Researcher: The target is a phage antirepressor protein, or possibly one domain of it: MTAEISKATFGMTPKEYKSFKGLEQENLRDHMNDLELIFSMLGERVSTEITRTEDAQGYARVENAARRGGRVAGNARKETEKELGRPVISKENYLSGPKRNKKVGYKRER

The starting nanobody, numbered sequentially along its chain, is: EVQLVESGGGLVQAGGSLRLSCAASGFTLSSYNVDWYRQAPGKQRVVVASIYRRGYTDYSNSVKGRFTISRDNAKNTVYLQMNSLKPEDTAVYYCAASKTYGYLPKEYDYWGQGTQVTVSS

This is the structural model for those sequences.
């Protein structure tokens, strides 16, 4: 996820986001909860669709598409937070386990 | 005059406990999300605990199970109960308040001045 998409979607660059979760070299996606992943994918996908729809070429036009796609996802994130009464972005990381999907409705271990 | 004031810091032995207070004056703290941050020497300021307007709480992995954030609206105060303290908990602790869901220090409406916590071995 580019810095422009990340800033528009989550209000943070990838470096800031990693710092918020207490990560250094780890892959940020491995430490995102389901909603974080959904909004990340939305921002990336909308940015790609805008780029294709407008036939955006060159750095400035691709960057503009990235900001606009990320803004769509960022607005959805903010509306979600308003309805939930809590942030979407978790302070938690999964450094103690390789991956953890608590939200999939099962536990392989107790 | 609007301010947040932390108190309750001090020197404590490893394994001990402290309770930090974050008292607001000039505004109603119950309308705000409140976060506790800490900054260890030479390190950046990081969030450790949060309490949100609907009563949800959240903790960083480093303090989960040991620290408890709570709110007393009658006293316009938020607390951080810190148990089983370790030398790595040594830091200046700050409280911060925001009406939004702030992720970065610049997104908070109010910051306290900080209170020092020192955990000796």

Modeller: All structures and binding effects here are predictions, and none is measured.

Researcher: What does Y101F do in the nanobody's CDR3?

Modeller: The variant comes out about level in the prediction, so the starting design stays. Both rings lie against the target's Glu81, Gly85, Arg86 and Pro87. Phenylalanine gives up tyrosine's hydrogen bonds to the backbone of Gly85 and Arg86, which suggests that the ring matters more than its hydroxyl.

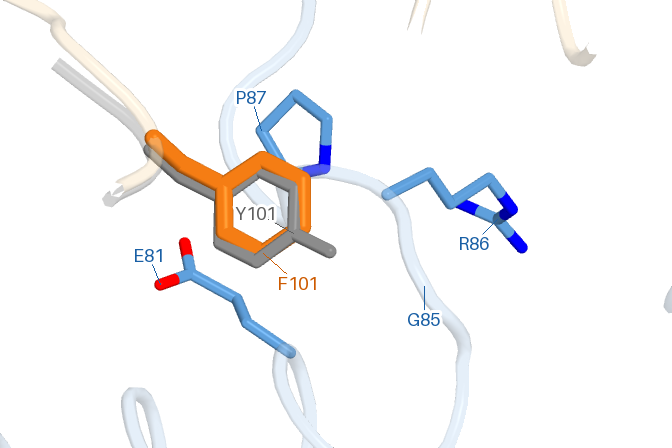
Y101F is shown with the old side chain gray, the new one orange, and target residues Glu81, Gly85, Arg86 and Pro87 blue. Here and below, any dashes link polar atoms that lie close in one sampled model; the discussion ignores those that don't recur across predictions.

Researcher: What about S50R in CDR2 with L104I in CDR3?

Modeller: That is a poorer predicted binder than the start. The binder's Ser50 normally hydrogen-bonds to target Lys91, while its Leu104 rests on target Met12 and Glu16. The variant cannot be placed reliably, so its contacts are unknown. Arginine might repel Lys91, or isoleucine's earlier branch might fit less well.

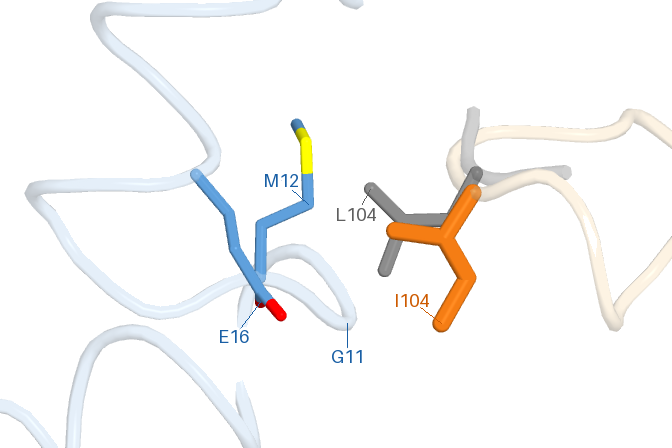
L104I is overlaid on the earlier design's pose, beside target Gly11, Met12 and Glu16.

Researcher: And Y59W in CDR2 together with Y101F?

Modeller: This pair comes out ahead in the prediction and becomes the best design so far. The binder's Phe101 keeps the ring contacts, and its residue 59 only grazes target Lys91 and Glu92 before and after. A close approach of like charges, binder Asp58 and target Glu92, disappears. Since Y101F alone is neutral, Trp59 seems to help in this pairing, perhaps by indirectly easing that repulsion.

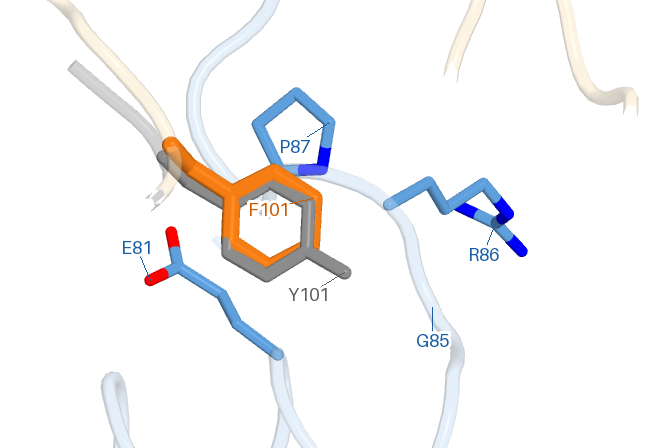
Y101F appears with target Glu81, Gly85, Arg86 and Pro87.

Researcher: With both carried forward, how does K99T fare?

Modeller: Predicted binding is essentially unchanged, and the replacement is not kept. Neither lysine nor threonine at this CDR3 position makes lasting contact with the target, which may be why removing the charge matters little.

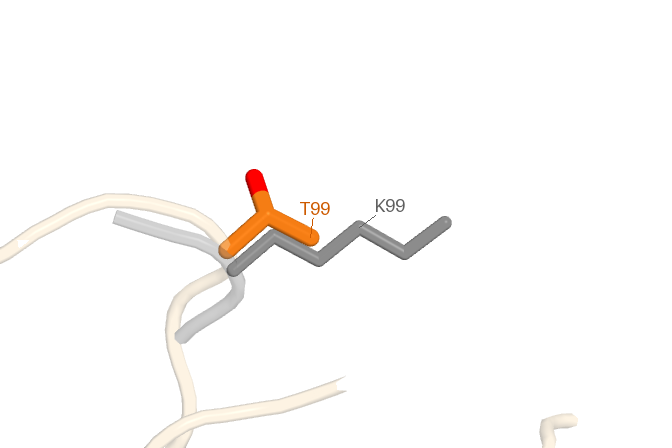
K99T is shown with no target residue near enough to draw.

Researcher: What happens with Y52P in CDR2?

Modeller: It falls far behind the best design so far in the prediction. The binder's Tyr52 lies against target Arg86 and Pro87 and hydrogen-bonds to Lys91. No dependable pose emerges with proline, which has neither an aromatic ring nor a hydroxyl and could also distort the backbone.

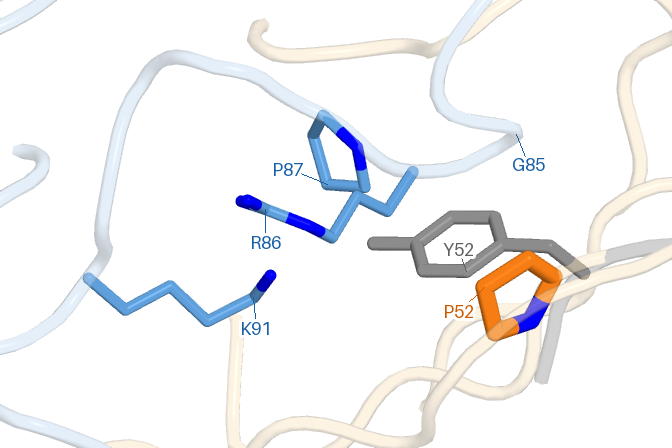
Y52P is drawn among target Gly85, Arg86, Pro87 and Lys91.

Researcher: How about R54K and Y56F, both in CDR2?

Modeller: The prediction is roughly a tie, so neither is adopted. The binder's Lys54 still touches target Gly85 but lacks arginine's hydrogen bond to the Glu83 backbone. Its Phe56 meets target Arg86 as tyrosine does. That bond and the hydroxyl both look dispensable, at least in this combination.

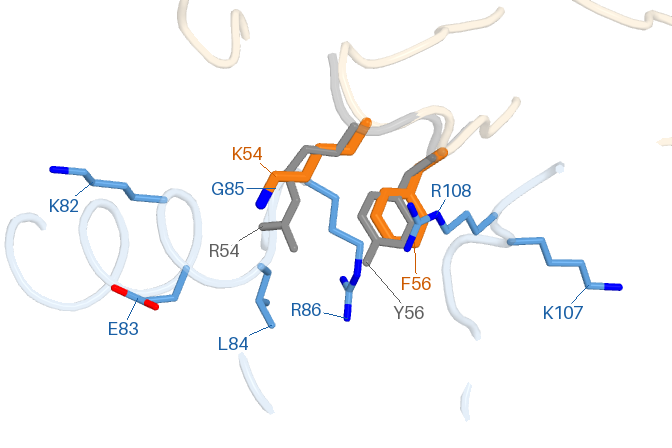
R54K and Y56F appear with target residues including Glu83, Gly85 and Arg86.

Researcher: And if R54K is paired with F101W?

Modeller: Then the variant is a far poorer predicted binder. Its placement is too uncertain to say what replaces the old contacts around target Gly85. Because R54K is tolerated alongside Y56F, suspicion falls on tryptophan, which may be too bulky for the spot phenylalanine fills, though this pair does not isolate it.

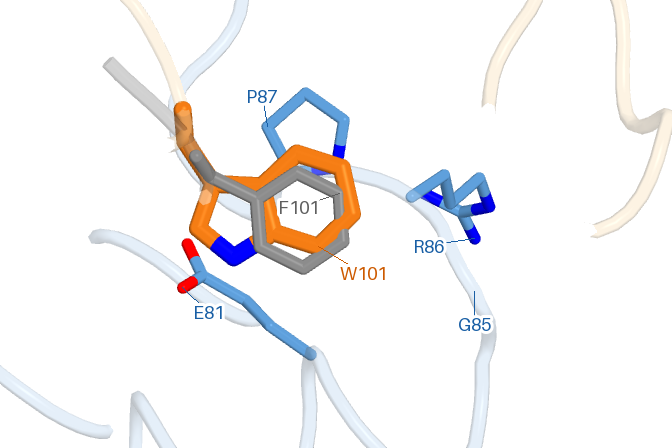
F101W is shown beside target Glu81, Gly85, Arg86 and Pro87.

Researcher: What does R54H do alone?

Modeller: It comes out behind in the prediction. Histidine keeps the contact with target Gly85 and loses the bond to the Glu83 backbone. Lysine loses that bond too, without evident cost in the Y56F variant, so a likelier explanation is that this position prefers a long, positive side chain. That would suit the partial negative charge at the end of the target's helix.

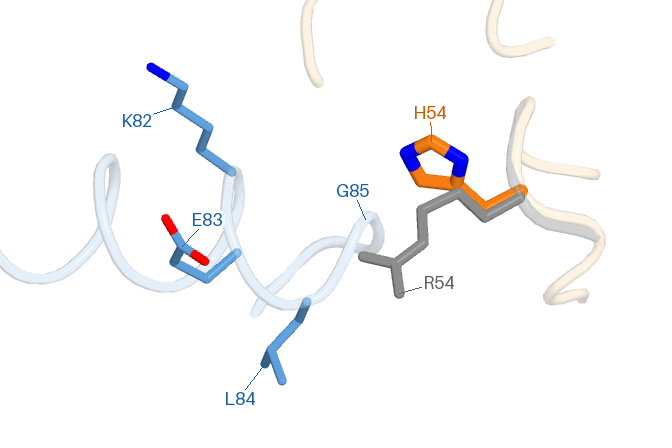
R54H is drawn with target Lys82, Glu83, Leu84 and Gly85.

Researcher: What about D58L in CDR2 with Y103F in CDR3?

Modeller: The prediction puts it far behind, with no trustworthy pose. In the best design so far, binder Asp58 forms a salt bridge with target Lys91. Binder Tyr103 nestles among target Met12, Phe20, Glu81, Pro87 and Ile89, hydrogen-bonding to Glu81 and the backbone of Val88 and Ile89. The replacements remove a charge and a hydroxyl, and either loss could be responsible.

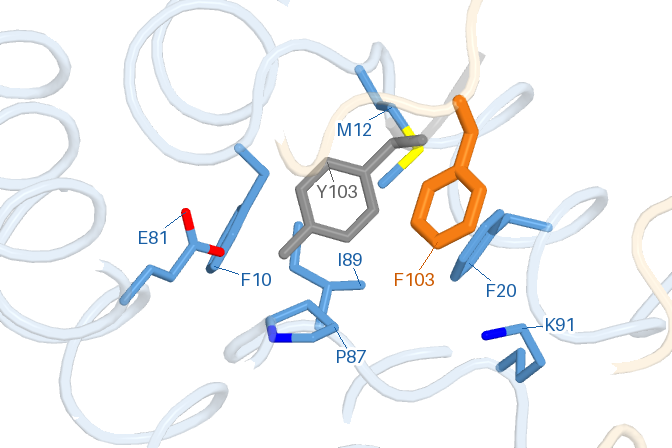
Y103F is overlaid on the earlier pose, with target residues including Met12, Phe20, Glu81 and Ile89.

Researcher: How do Y56V and F101R fare together?

Modeller: They give a much poorer predicted binder that cannot be positioned with confidence. The binder loses two rings that lie against target Arg86. Valine may be too short to reach it, and arginine would bring a like charge close, but their effects cannot be separated.

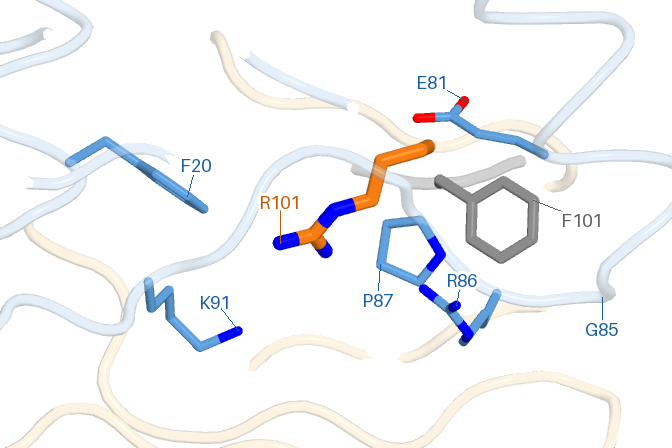
F101R appears with target residues including Glu81, Gly85, Arg86 and Pro87.

Researcher: And Y52W with Y103V?

Modeller: This variant lands far behind in the prediction, and its contacts cannot be assigned. Both original tyrosines touch target Pro87 and make hydrogen bonds. Enlarging one might crowd the interface, while shrinking the other might leave a gap.

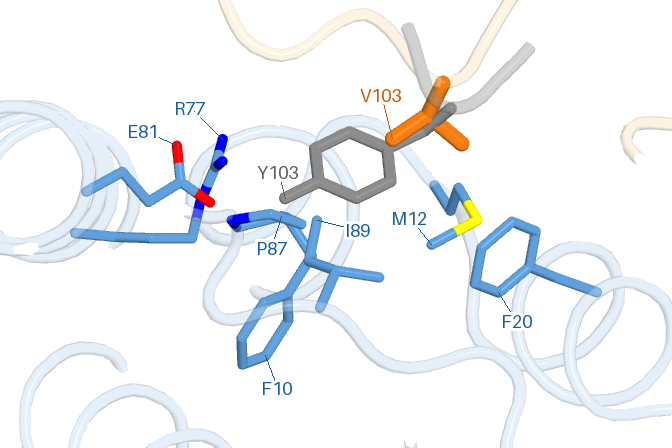
Y103V is shown with target residues including Met12, Phe20, Glu81 and Pro87.

Researcher: What does S50K do by itself?

Modeller: It makes a far poorer predicted binder. Serine's hydrogen-bond partner is target Lys91, so a long, positive side chain here plausibly brings crowding and repulsion. That also fits the variant containing S50R, although neither has a reliable pose to confirm it.

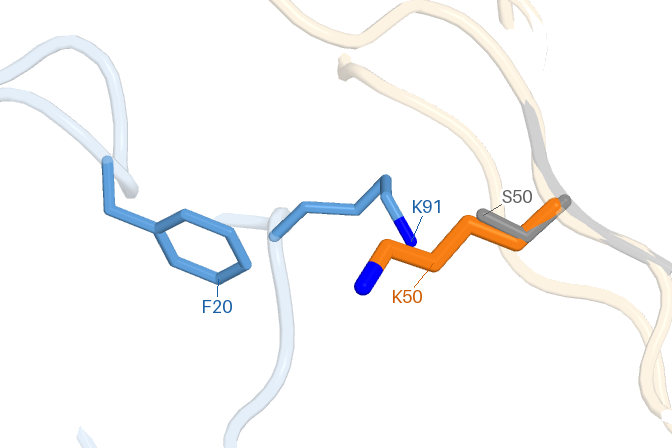
S50K is laid onto the earlier pose beside target Phe20 and Lys91.

Researcher: What about G102A in CDR3?

Modeller: It comes out far ahead in the prediction and becomes the best design so far, joining Y59W and Y101F. Neither glycine nor alanine touches the target consistently, so contacts do not explain the gain. Alanine restricts backbone motion and might hold the binder's neighbouring Phe101 and Tyr103 in a favorable arrangement.

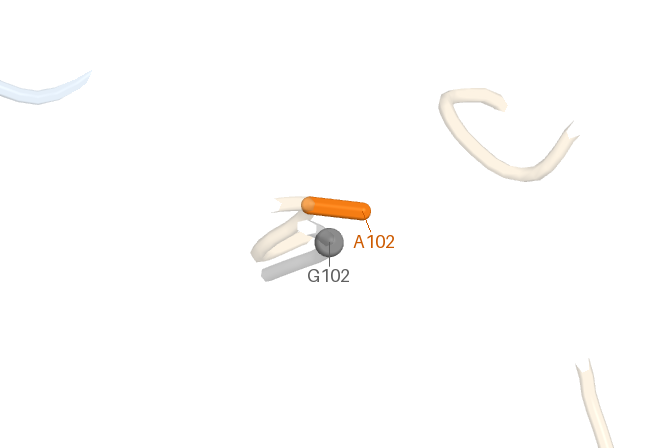
G102A is shown without target residues, as none lies close enough.

Researcher: On that background, what do Y52D and Y103D do?

Modeller: The result is a much poorer predicted binder with no credible placement. Aspartate might seem suited to the target's Arg86 and Lys91, but it cannot supply tyrosine's broad packing surface. At binder position 103, it would probably also put a negative charge near target Glu81 and the nonpolar Met12 and Phe20.

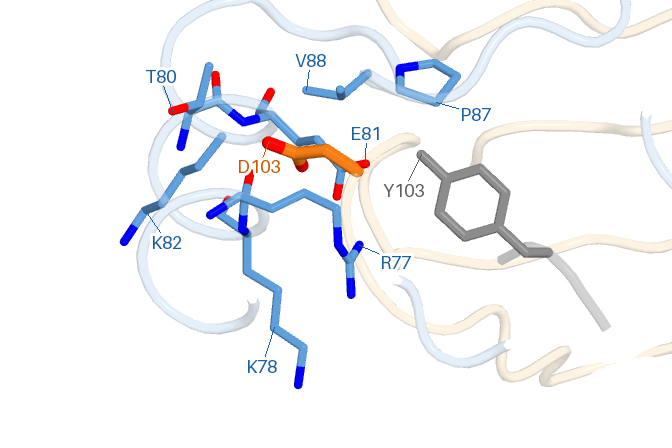
Y103D is overlaid on the earlier pose, with target residues including Arg77, Glu81, Pro87 and Val88.

Researcher: How does Y52W fare alone?

Modeller: It trails far behind in the prediction. Tryptophan still touches target Pro87 but loses the Arg86 contact and the hydrogen bond to Lys91. The binder's Tyr56 also loses its contact with target Gly85. An aromatic ring alone seems insufficient, and tyrosine's size and hydroxyl probably both matter.

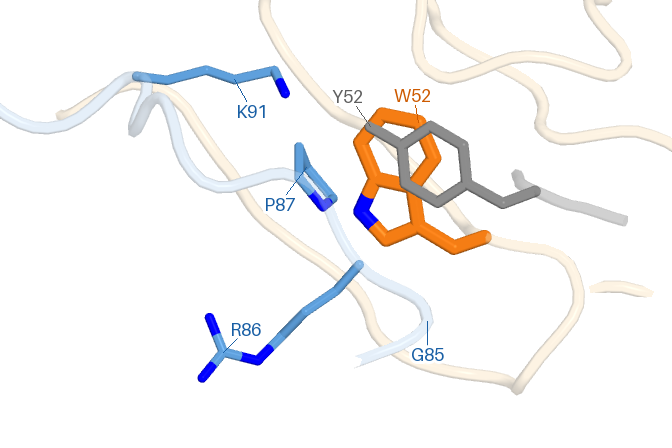
Y52W appears beside target Gly85, Arg86, Pro87 and Lys91.

Researcher: What about the reversion W59Y together with Y103V?

Modeller: That variant is a poorer predicted binder. Binder residue 59 still only brushes target Lys91 and Glu92. Binder Val103 keeps target Met12 and Phe20 but loses Glu81, Pro87, Ile89 and tyrosine's hydrogen bonds. Elsewhere, binder Tyr52 loses target Arg86, while binder Asp58 gains a hydrogen bond to the target's Lys91 backbone. Valine's short reach is a plausible cause, but removing Trp59 may contribute.

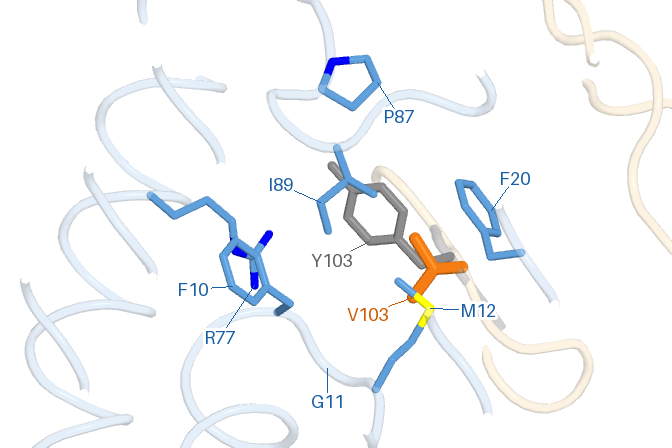
Y103V is drawn with target residues including Met12, Phe20, Pro87 and Ile89.

Researcher: And Y52N?

Modeller: The prediction places it far behind the best design so far. Asparagine hydrogen-bonds to the target's Gly85 backbone in place of tyrosine's contacts with Arg86, Pro87 and Lys91. Binder Tyr56 loses target Gly85, and binder Asp58 loses its salt bridge to target Lys91, suggesting that the tyrosine also supports its neighbours' contacts.

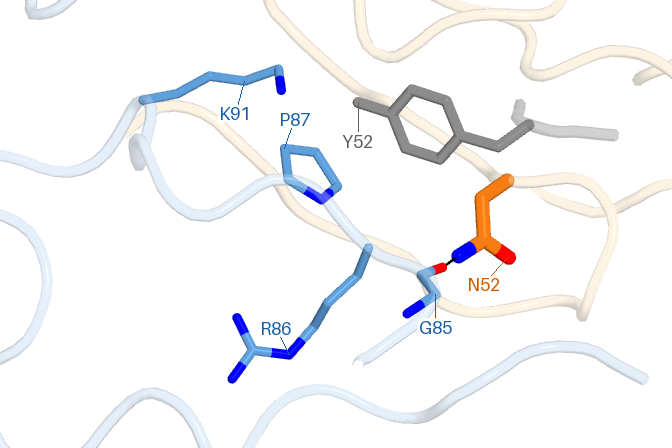
Y52N is shown among target Gly85, Arg86, Pro87 and Lys91.

Researcher: Which design is best overall?

Modeller: The one carrying Y59W, Y101F and G102A. It is a far better predicted binder than the start, with moderate confidence in its modelled interface.

Its sequence is: EVQLVESGGGLVQAGGSLRLSCAASGFTLSSYNVDWYRQAPGKQRVVVASIYRRGYTDWSNSVKGRFTISRDNAKNTVYLQMNSLKPEDTAVYYCAASKTFAYLPKEYDYWGQGTQVTVSS

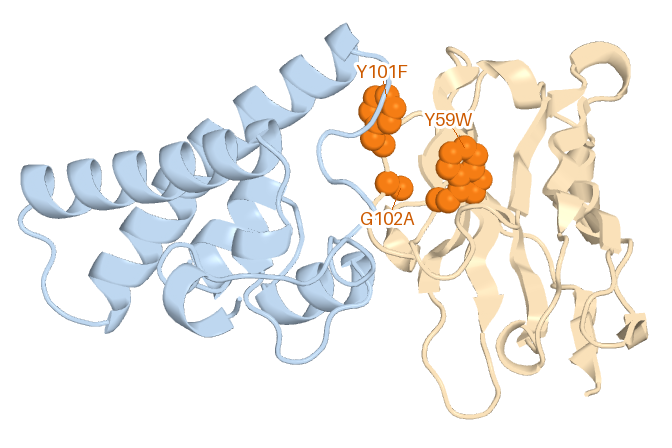
The final complex has the target in pale blue, the binder in pale orange, and side chains that differ from the start as orange spheres.

Researcher: What does this target want from a binder?

Modeller: The predictions favor aromatic side chains fitted around the target's loop from Gly85 to Lys91. Binder Tyr52 is the clearest case, since proline, tryptophan and asparagine each fall far behind. Binder Tyr103 links that loop to target Met12, Phe20 and Glu81, and also looks worth keeping, although its replacements all come in pairs. Binder position 101 accepts phenylalanine or tyrosine, as 56 appears to.

Around target Lys91, the favored binder has a small, polar Ser50 and an acidic Asp58. It also keeps a long, positive side chain at 54, and Leu104 against target Met12 and Glu16. Its Ala102, and apparently Trp59, improve predicted binding with little or no direct contact.

In the binder, the predictions argue against long, positive side chains at 50, histidine at 54 and replacing Tyr52. Less certainly, they disfavor tryptophan or arginine at 101, shrinking the rings at 56 or 103, and removing the charge at 58.